# Side-chain replacements in a nanobody designed against nascent polypeptide-associated complex protein

The target is nascent polypeptide-associated complex protein from Candidatus Marsarchaeota.

Target sequence: MGIKIRESDLKKIMRQIGISSQETIEAEEVVIIGKQKKIHIKEPNVFKIVMQGQTLYQIIGGVEIEENTMIVNVNQDDVNFIASQAGVSEEIAKKVLMEEKGDVAKALIRLKGKSV

Starting nanobody, numbered sequentially like the target: QVQLVESGGGLVQAGGSLRLSCAASGFTGIILFTHWYRQAPGKEREWVAAIVWLNGRTHYADSVKGRFTISRDNAKNTVYLQMNSLKPEDTAVYYCNVIEARSSTEAYSYWGQGTQVTVSA

Predicted complex (target, then binder):
């Protein structure tokens, strides 16, 4: 139950606190990609604010879901097997196996399926 | 729904301290200010303190400077008023007021229900 502030009063308030512009951003999701994790905020209220010459984004509400980067551990025997079967170096085999999240069959198909 | 809930009022002897809380929820816009106001019986509502939400700057009425401290907890959307060295003249119902801006032309003022502070001589 809010009381609407007159537009002229709001302009004075904004000037007093140094806000030079404000914009509502219609967003379904905000994604923050960090060095070690990824944060998803679903259905947030997002505002872009220019205050004292700096741009700020305010995010209010929404459902926050945090996603950590998982390190995929690969078995060296699998790496050796893939390297041998596909005729590639162990470094290439390891890279592809990590990209396929430890799935030996997919890694082999990828490395060999190009000739088939 | 926007809700403001004050708490922390009570009876205290002169020279004592109280800490008021204003918990805010349900806002969909930018919070520009949180204010504390007070109203003693038979008197006009008077402004006590303010905090600018975006930069944390605080302001106080002359009558409470040095005794009261307004602060915020961004994680909880809660504003506090620490009241020290209380005097009988501080007796009043204390109200939390929030100014919310939804755009450069649309803003709203919200009031809590108040919390009673009584300071005995």
């Amino acid at each position: 139950m809010g009381i609407k502030i007159r537009e002229s009063d709001l302009k004075k308030i904004m000037r007093q606190i140094g806000i030079s512009s404000q914009e509502t951003i219609e967003a379904e999701e905000v994604v923050i990609i960090g060095k070690q994790k990824k944060i998803h905020i679903k259905e947030p209220n997002v505002f872009k604010i220019v205050m004292q010459g700096q741009t700020l984004y305010q995010i209010i509400g929404g459902v926050e879901i945090e996603e950590n980067t998982m390190i995929v551990n690969v078995n060296q025997d699998d790496v050796n097997f893939i390297a041998s079967q596909a005729g590639v170096s162990e470094e290439i085999a390891k890279k592809v196996l990590m990209e396929e999240k430890g799935d030996v069959a997919k890694a082999l198909i990828r490395l060999k399926g190009k000739s088939v | 729904q926007v809700q403001l809930v004050e708490s922390g009022g009570g009876l205290v002897q002169a020279g004592g301290s109280l800490r008021l809380s204003c918990a805010a929820s349900g806002f969909t816009g930018i919070i520009l200010f949180t204010h504390w106001y007070r109203q003693a019986p038979g008197k006009e509502r008077e402004w006590v303190a303010a905090i600018v939400w975006l930069n944390g700057r605080t302001h106080y009425a002359d009558s409470v400077k040095g005794r009261f401290t307004i602060s915020r907890d961004n994680a909880k959307n809660t504003v506090y008023l620490q009241m020290n060295s209380l005097k009988p003249e501080d007796t009043a119902v204390y109200y939390c007021n929030v100014i919310e801006a939804r755009s450069s032309t649309e803003a709203y003022s919200y009031w809590g229900q108040g919390t009673q502070v009584t300071v005995s001589a």

All structures and binding effects here are computed predictions that only experiments could confirm.

## p.Trp53Ser and p.Thr105Leu

The first candidate combines p.Trp53Ser in the nanobody's CDR2 loop with p.Thr105Leu in CDR3, and no appreciable change is predicted. Neither it nor the starting design can be placed reliably on the target, so there are no contacts to compare. The starting design remains the baseline, the best design so far.

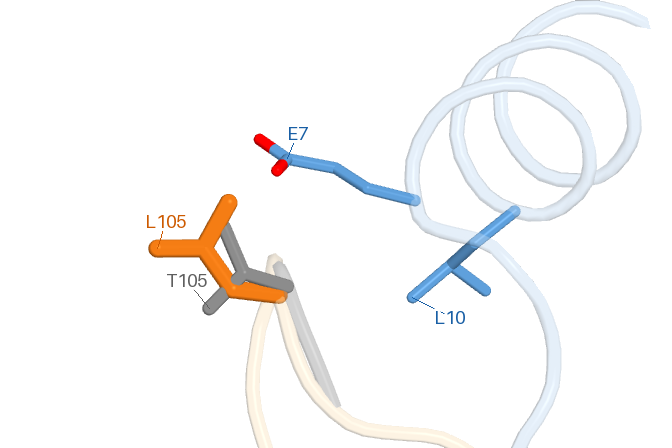
Replacement p.Thr105Leu is shown with target Glu7 and Leu10, with the old side chain gray, the new one orange and target residues blue. Each close-up shows one of several predicted models, with close polar atoms joined by dashes; the discussion ignores those that don't recur across predictions.

## p.Arg102Leu and p.Glu106Leu

Together, the CDR3 replacements p.Arg102Leu and p.Glu106Leu are expected to help. A previously uncertain binding position becomes defined, with Leu102 grazing target Gln22, Thr24 and Phe47, and Leu106 resting against target Lys4. Leucine may suit these sites because it can lie along an aromatic ring or lysine's hydrocarbon stem without burying a charge of its own. Neither replacement can be credited separately, and both enter the baseline.

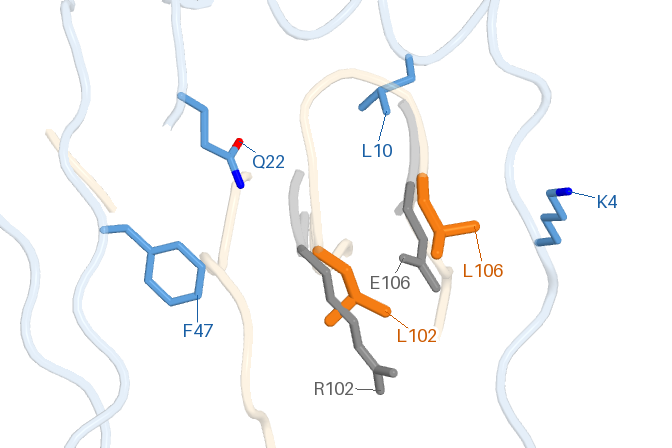
Replacements p.Arg102Leu and p.Glu106Leu are shown with target Lys4, Leu10, Gln22 and Phe47.

## p.Phe27Trp and p.Leu54Lys

Pairing p.Phe27Trp in CDR1 with p.Leu54Lys in CDR2 brings a large predicted loss. In the baseline, Phe27 meets target Ile60, while Leu54 sits against target Ile19, Ile49 and Met51. The candidate has no dependable binding position. A charge on that hydrophobic patch is a plausible cause, although the bulkier tryptophan could also contribute. Both replacements are discarded.

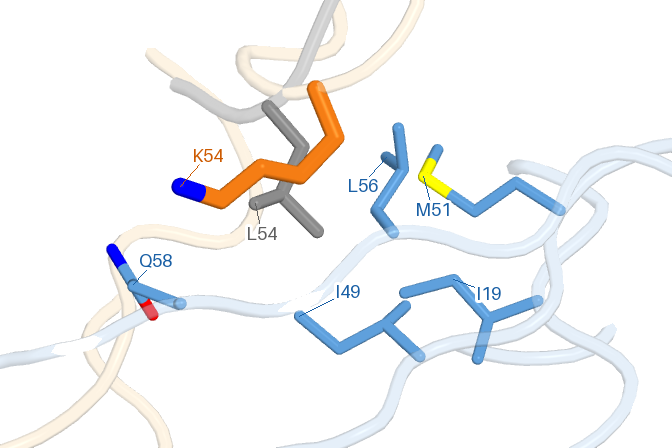
Replacement p.Leu54Lys is shown with target Ile19, Ile49, Met51, Leu56 and Gln58.

## p.Ser103Gly and p.Tyr110Phe

A predicted loss follows from p.Ser103Gly and p.Tyr110Phe, both in CDR3. Position 103 still brushes target Leu10, Met14 and Gln22, and the ring at 110 still lies against target Met1 and Gly2. Each replacement removes a hydroxyl, and glycine also loosens the backbone, but the unchanged contacts do not explain the result. The baseline stands.

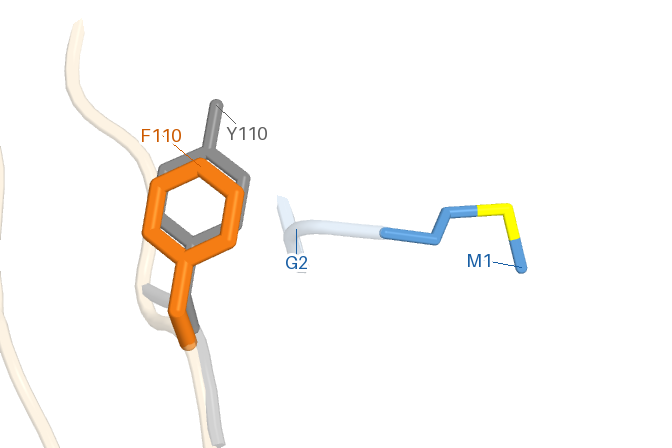
Replacement p.Tyr110Phe is shown with target Met1 and Gly2.

## p.Ser104Asp

With p.Ser104Asp in CDR3, predicted binding is essentially unchanged. Serine only skims target Leu10, Met14 and Gln22, whereas aspartate settles against target Ser21 and Gln22 and hydrogen-bonds to the Gln22 backbone. The backbone of nanobody Ala101 also gains a bond to Gln22, but nanobody Phe27 leaves target Ile60. That lost contact, or the cost of stripping water from a carboxylate, may offset the new bonds. Serine is kept.

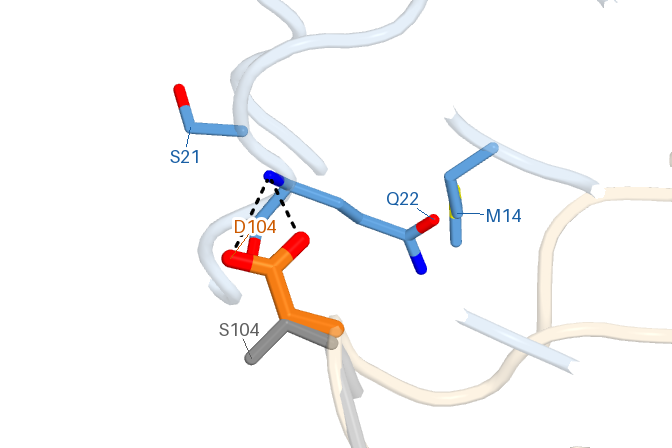
Replacement p.Ser104Asp is shown with target Met14, Ser21 and Gln22.

## p.Arg57Gln

The CDR2 replacement p.Arg57Gln is expected to hurt. Neither arginine nor glutamine makes a persistent contact with the target, yet nanobody Phe27 loses its contact with target Ile60. The effect may be indirect, through loop shape or the removal of a positive charge. Arg57 stays.

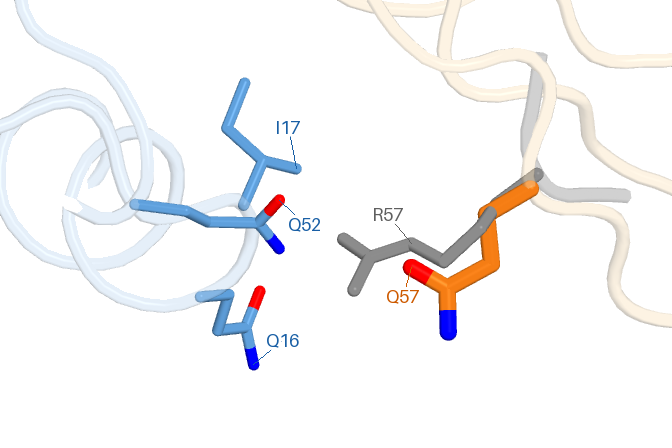
Replacement p.Arg57Gln is shown with target Gln16, Ile17 and Gln52.

## p.Ala107Ile

Introducing p.Ala107Ile into CDR3 causes a large predicted loss. Ala107 makes a backbone-to-backbone hydrogen bond with target Ile5 and nestles against Ile5 and Leu10. With isoleucine, the complex can no longer be modelled with confidence. The neighbors are hydrophobic, but backbone pairing holds the chains close and probably leaves too little room for a branched side chain. The candidate is dropped.

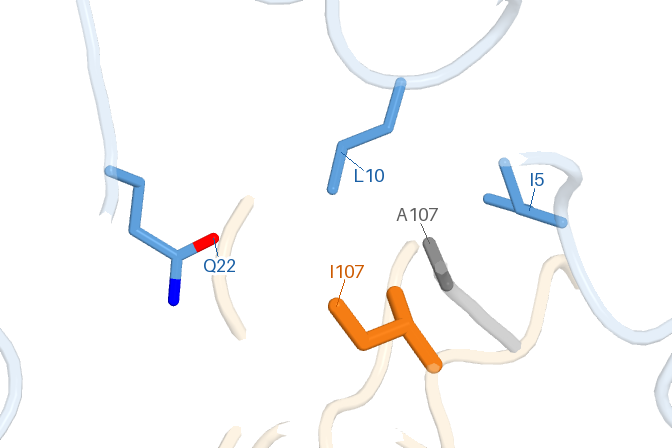
Replacement p.Ala107Ile is shown with target Ile5, Leu10 and Gln22.

## p.Asn55Met

For p.Asn55Met in CDR2, the result is a predicted loss. Asn55 lies against target Met51, and the candidate's placement is uncertain. Methionine might seem a natural partner for another methionine, but asparagine is shorter and often supports tight turns, which may matter more here. The baseline keeps Asn55.

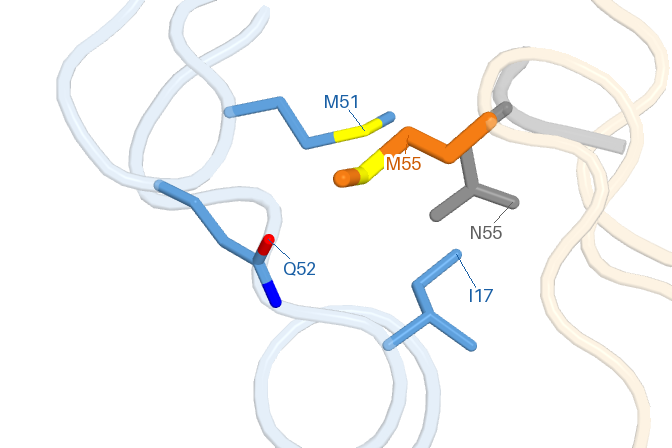
Replacement p.Asn55Met is shown with target Ile17, Met51 and Gln52.

## p.Thr28Ser and p.Ala107Trp

Combining p.Thr28Ser in CDR1 with p.Ala107Trp in CDR3 is expected to hurt greatly. Baseline Thr28 makes only glancing contact with target Asn45 and Phe47, whereas Ala107 is held close to target Ile5 and Leu10. No reliable arrangement emerges for the candidate. Crowding by tryptophan would agree with the isoleucine result, though a contribution from serine cannot be excluded. Neither is retained.

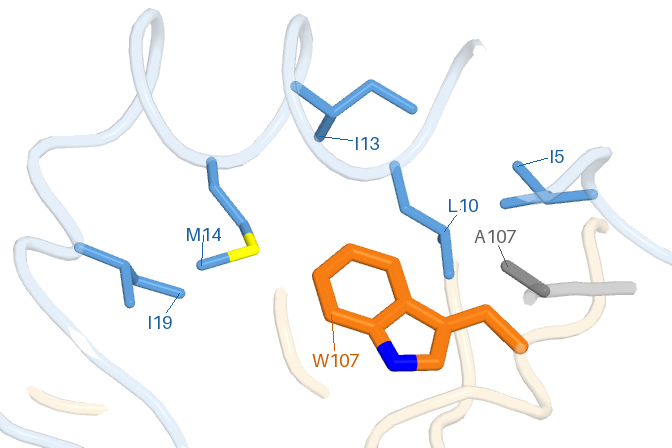
Replacement p.Ala107Trp is shown with target Ile5, Leu10, Ile13, Met14 and Ile19.

## p.Leu32Met and p.Leu54Phe

The pair p.Leu32Met in CDR1 and p.Leu54Phe in CDR2 gives a predicted loss. Leu32 contacts Ile17 on a target helix, and Leu54 contacts the target patch of Ile19, Ile49 and Met51. Both new residues are hydrophobic, yet the binding position becomes uncertain. This suggests that shape matters as well as hydrophobicity at one or both sites. The leucines remain.

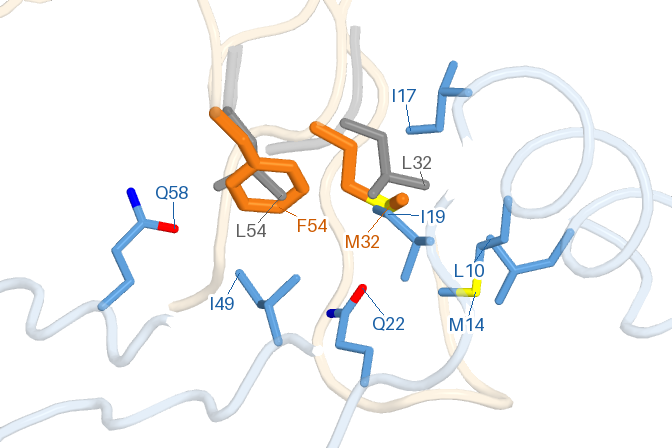
Replacements p.Leu32Met and p.Leu54Phe are shown with target Leu10, Met14, Ile17, Ile19, Gln22, Ile49 and Gln58.

## p.Val52Met and p.Tyr108Phe

Making p.Val52Met in CDR2 alongside p.Tyr108Phe in CDR3 is expected to hurt. Val52 rests on target Ile17, and Tyr108 lies along target Gly2, Ile3 and Lys4, but the candidate cannot be positioned with confidence. Either the longer methionine or the missing hydroxyl could be responsible, and this comparison cannot separate them. The baseline is unchanged.

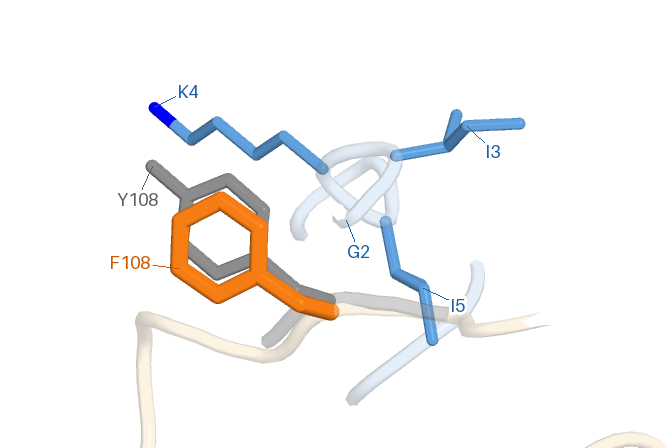
Replacement p.Tyr108Phe is shown with target Gly2, Ile3, Lys4 and Ile5.

## p.Ser103Leu and p.Ser109Arg

The CDR3 replacements p.Ser103Leu and p.Ser109Arg produce a predicted loss. Ser103 lightly touches target Leu10, Met14 and Gln22, while Ser109 pairs its backbone with target Ile3 and leans on Ile5. Both side chains grow considerably and the modelled placement becomes unreliable, so crowding at either site is possible. Both serines are kept.

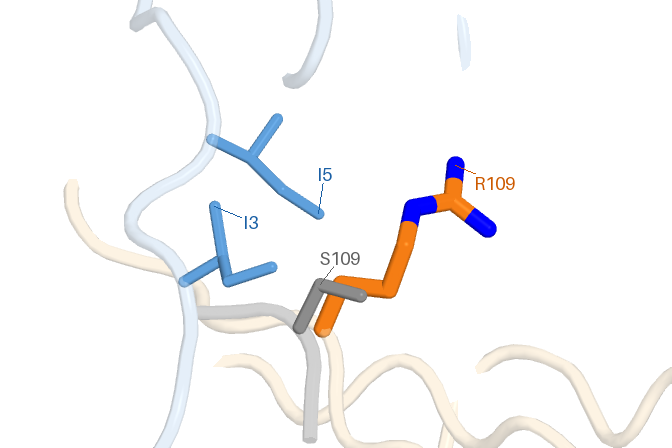
Replacement p.Ser109Arg is shown with target Ile3 and Ile5.

## p.Ile30Tyr

In CDR1, p.Ile30Tyr yields a large predicted gain. Isoleucine contacts Gln22, Phe47, Ile49 and Gln58 on the target's strands. Tyrosine keeps these partners and extends to Ile60, and its broad ring and polar tip plausibly suit this mixture of hydrophobic and amide side chains.

Elsewhere, nanobody Leu54 reaches target Gln58, and the backbone of nanobody Ser104 hydrogen-bonds to target Gln22. Nanobody Phe27 and Leu32 lose their respective contacts with target Ile60 and Ile17. The candidate becomes the baseline.

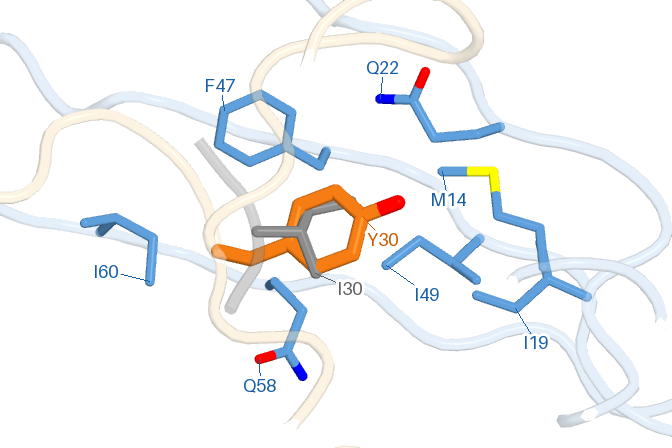
Replacement p.Ile30Tyr is shown with target Met14, Ile19, Gln22, Phe47, Ile49, Gln58 and Ile60.

## p.Phe33Leu and p.Ala107Gly

Adding p.Phe33Leu in CDR1 and p.Ala107Gly in CDR3 is expected to help. Leu33 touches target Ile13 and Ile17 more lightly than phenylalanine does. Gly107 gives up alanine's packing against target Ile5 and Leu10 but keeps the backbone bond to Ile5. Meanwhile, nanobody Leu32 regains target Ile17.

Smaller side chains may let the surfaces settle together, consistent with the predicted losses for bulky residues at 107. The gain belongs to the pair, and both are carried into the baseline.

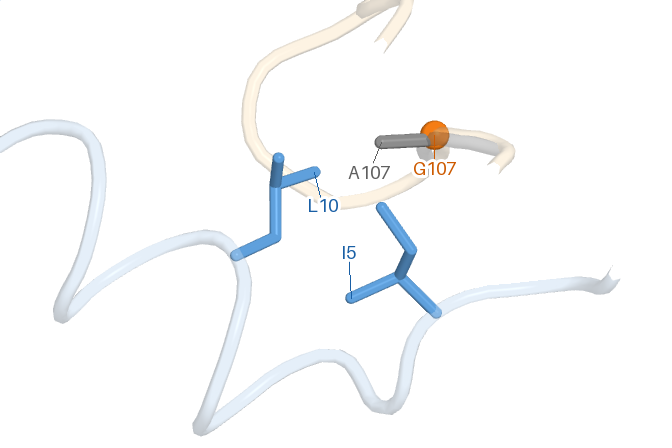
Replacement p.Ala107Gly is shown with target Ile5 and Leu10.

## p.Tyr30Phe

Removing a hydroxyl through p.Tyr30Phe leads to a large predicted loss. The ring still meets target Phe47, Ile49 and Gln58, but it leaves Gln22 and Ile60 and picks up Ile19. Nanobody Thr28 loses a backbone hydrogen bond to target Asn45, and nanobody Leu54 parts from Gln58. An aromatic ring alone therefore seems insufficient. The hydroxyl may orient the ring among the polar residues, although no specific hydrogen bond is identified for it. Tyr30 stays.

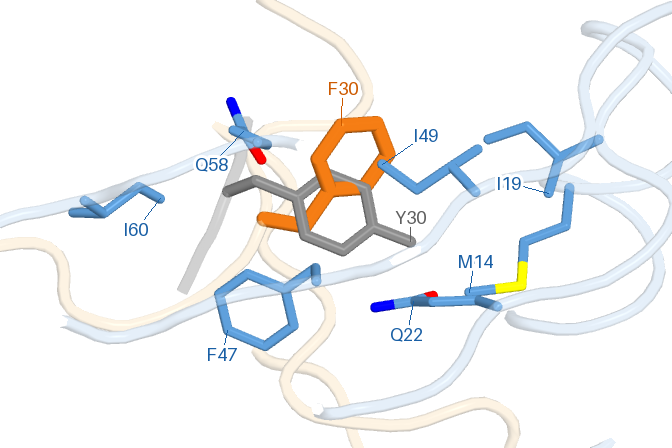
Replacement p.Tyr30Phe is shown with target Met14, Ile19, Gln22, Phe47, Ile49, Gln58 and Ile60.

## p.Leu54Glu and p.Ser104Leu

Together, p.Leu54Glu in CDR2 and p.Ser104Leu in CDR3 are expected to hurt severely. Glu54 keeps target Met51 and meets Leu56, but abandons Ile19, Ile49 and Gln58. Leu104 lies against target Met14 and Gln22 without the backbone hydrogen bond that Ser104 makes to Gln22.

The disturbance spreads to CDR1, where Thr28 loses its bond to target Asn45 and Tyr30 loses target Gln22 and Phe47. As with lysine, a charge at 54 probably suits the hydrophobic patch poorly, though Leu104 may share the blame. Neither replacement is adopted.

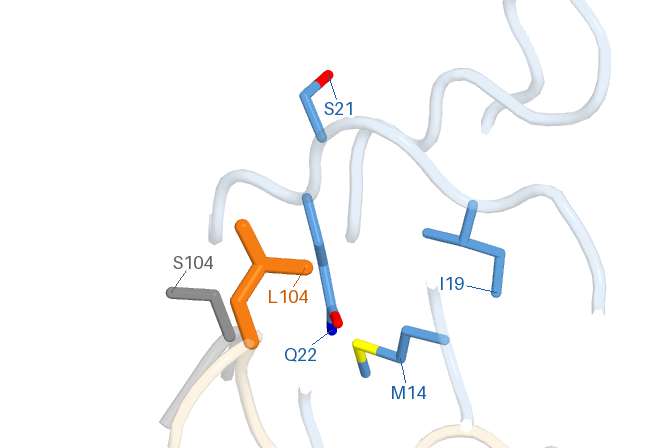
Replacement p.Ser104Leu is shown with target Met14, Ile19, Ser21 and Gln22.

## p.Ser109Arg and p.Tyr110Glu

A large predicted loss accompanies p.Ser109Arg and p.Tyr110Glu in CDR3. In the baseline, Ser109 pairs with the backbone of target Ile3 and touches Ile5, while Tyr110 covers target Met1 and Gly2. With adjacent charged residues in their place, no trustworthy binding position is found. Glutamate cannot supply tyrosine's flat packing surface, which may be part of the cause. The baseline holds.

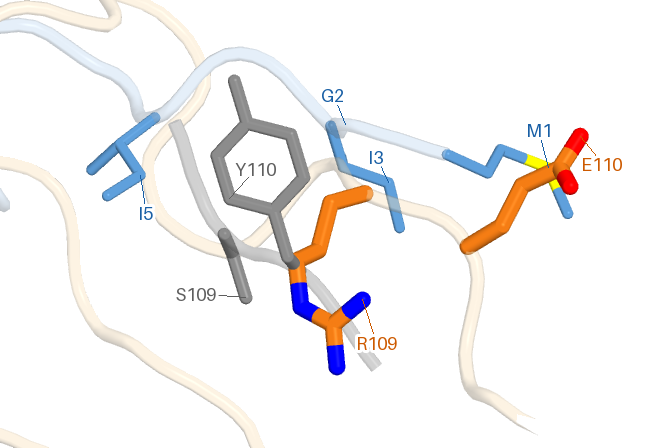
Replacements p.Ser109Arg and p.Tyr110Glu, laid onto the baseline's pose, are shown with target Met1, Gly2, Ile3 and Ile5.

## p.Ser109Arg

On its own, p.Ser109Arg is expected to make little difference. Arginine preserves both the backbone bond to target Ile3 and the contact with Ile5, as might be expected of an interaction made mainly by the main chain. This points to p.Tyr110Glu, alone or in combination, as the source of the preceding loss. It also casts suspicion on p.Ser103Leu in the earlier pair, though that comparison uses a different baseline. Ser109 is retained.

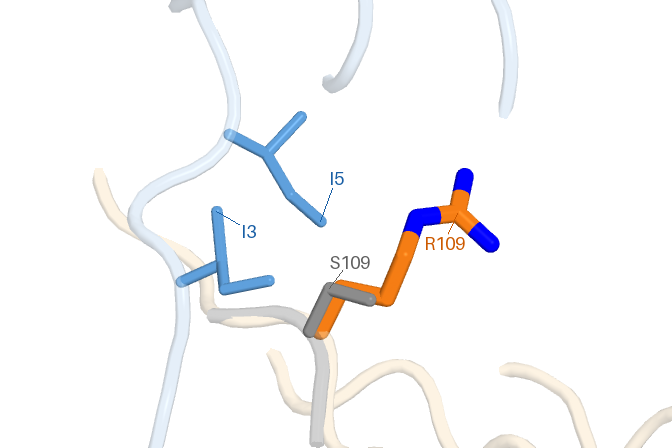
Replacement p.Ser109Arg is shown with target Ile3 and Ile5.

## p.Tyr108Phe

Tested alone, p.Tyr108Phe is predicted to be about neutral. The CDR3 ring stays against target Ile3 and Lys4 and loses only Gly2, so this hydroxyl appears dispensable. That makes p.Val52Met the likelier cause of the earlier paired loss, again allowing for the changed baseline. Tyr108 remains.

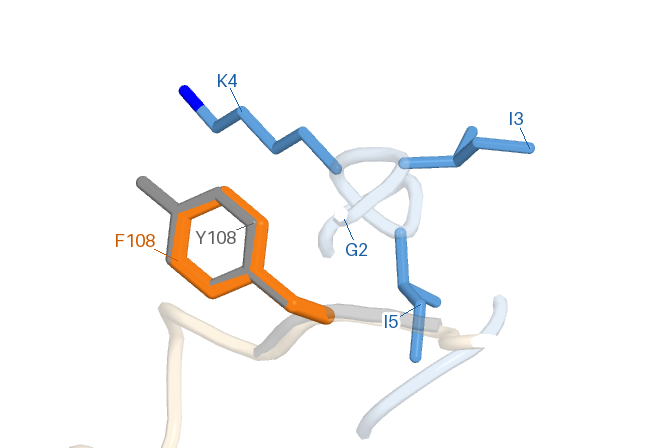
Replacement p.Tyr108Phe is shown with target Gly2, Ile3, Lys4 and Ile5.

## The resulting design

The best design overall carries p.Ile30Tyr, p.Phe33Leu, p.Arg102Leu, p.Glu106Leu and p.Ala107Gly. It represents a large predicted gain over the start, and its modelled interface is of moderate confidence.

Final sequence: QVQLVESGGGLVQAGGSLRLSCAASGFTGYILLTHWYRQAPGKEREWVAAIVWLNGRTHYADSVKGRFTISRDNAKNTVYLQMNSLKPEDTAVYYCNVIEALSSTLGYSYWGQGTQVTVSA

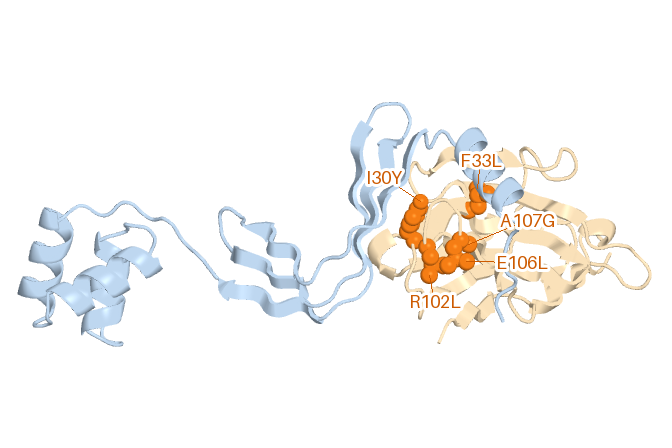
The whole final complex is shown with the target pale blue, the nanobody pale orange and the side chains that differ from the start as orange spheres.

## What the predictions favor for this target

Along the target's N-terminal segment, the predictions favor close backbone pairing, with nanobody positions 107 and 109 bonded to target Ile5 and Ile3. Position 107 appears to need glycine or alanine, whereas 109 accepts serine or arginine. Beside them, Leu106 covers target Lys4, Tyr110 covers Met1 and Gly2, and either tyrosine or phenylalanine serves at 108.

On the target's strands, the clearest preference is for tyrosine at nanobody position 30, spanning target Gln22, Phe47, Ile49, Gln58 and Ile60. Leucine is favored at 54, against target Ile19, Ile49 and Met51, with Asn55 beside it. The backbones of nanobody Thr28, Leu102 and Ser104 bond to target Asn45, Thr24 and Gln22, respectively. At the target's helix, the favored design places the modest aliphatic side chains of Leu32 and Val52 against Ile17, with leucine at 33.

The predictions argue against bulk at 107, removal of the Tyr30 hydroxyl, methionine at 55 and glutamine in place of Arg57. Evidence from paired replacements also discourages a charge or an aromatic ring at 54, methionine at 52, glutamate at 110 and departures from serine at 103. Added hydrophobic bulk is often expected to hurt here, and the favored side chains are those that fit while preserving the backbone hydrogen bonds.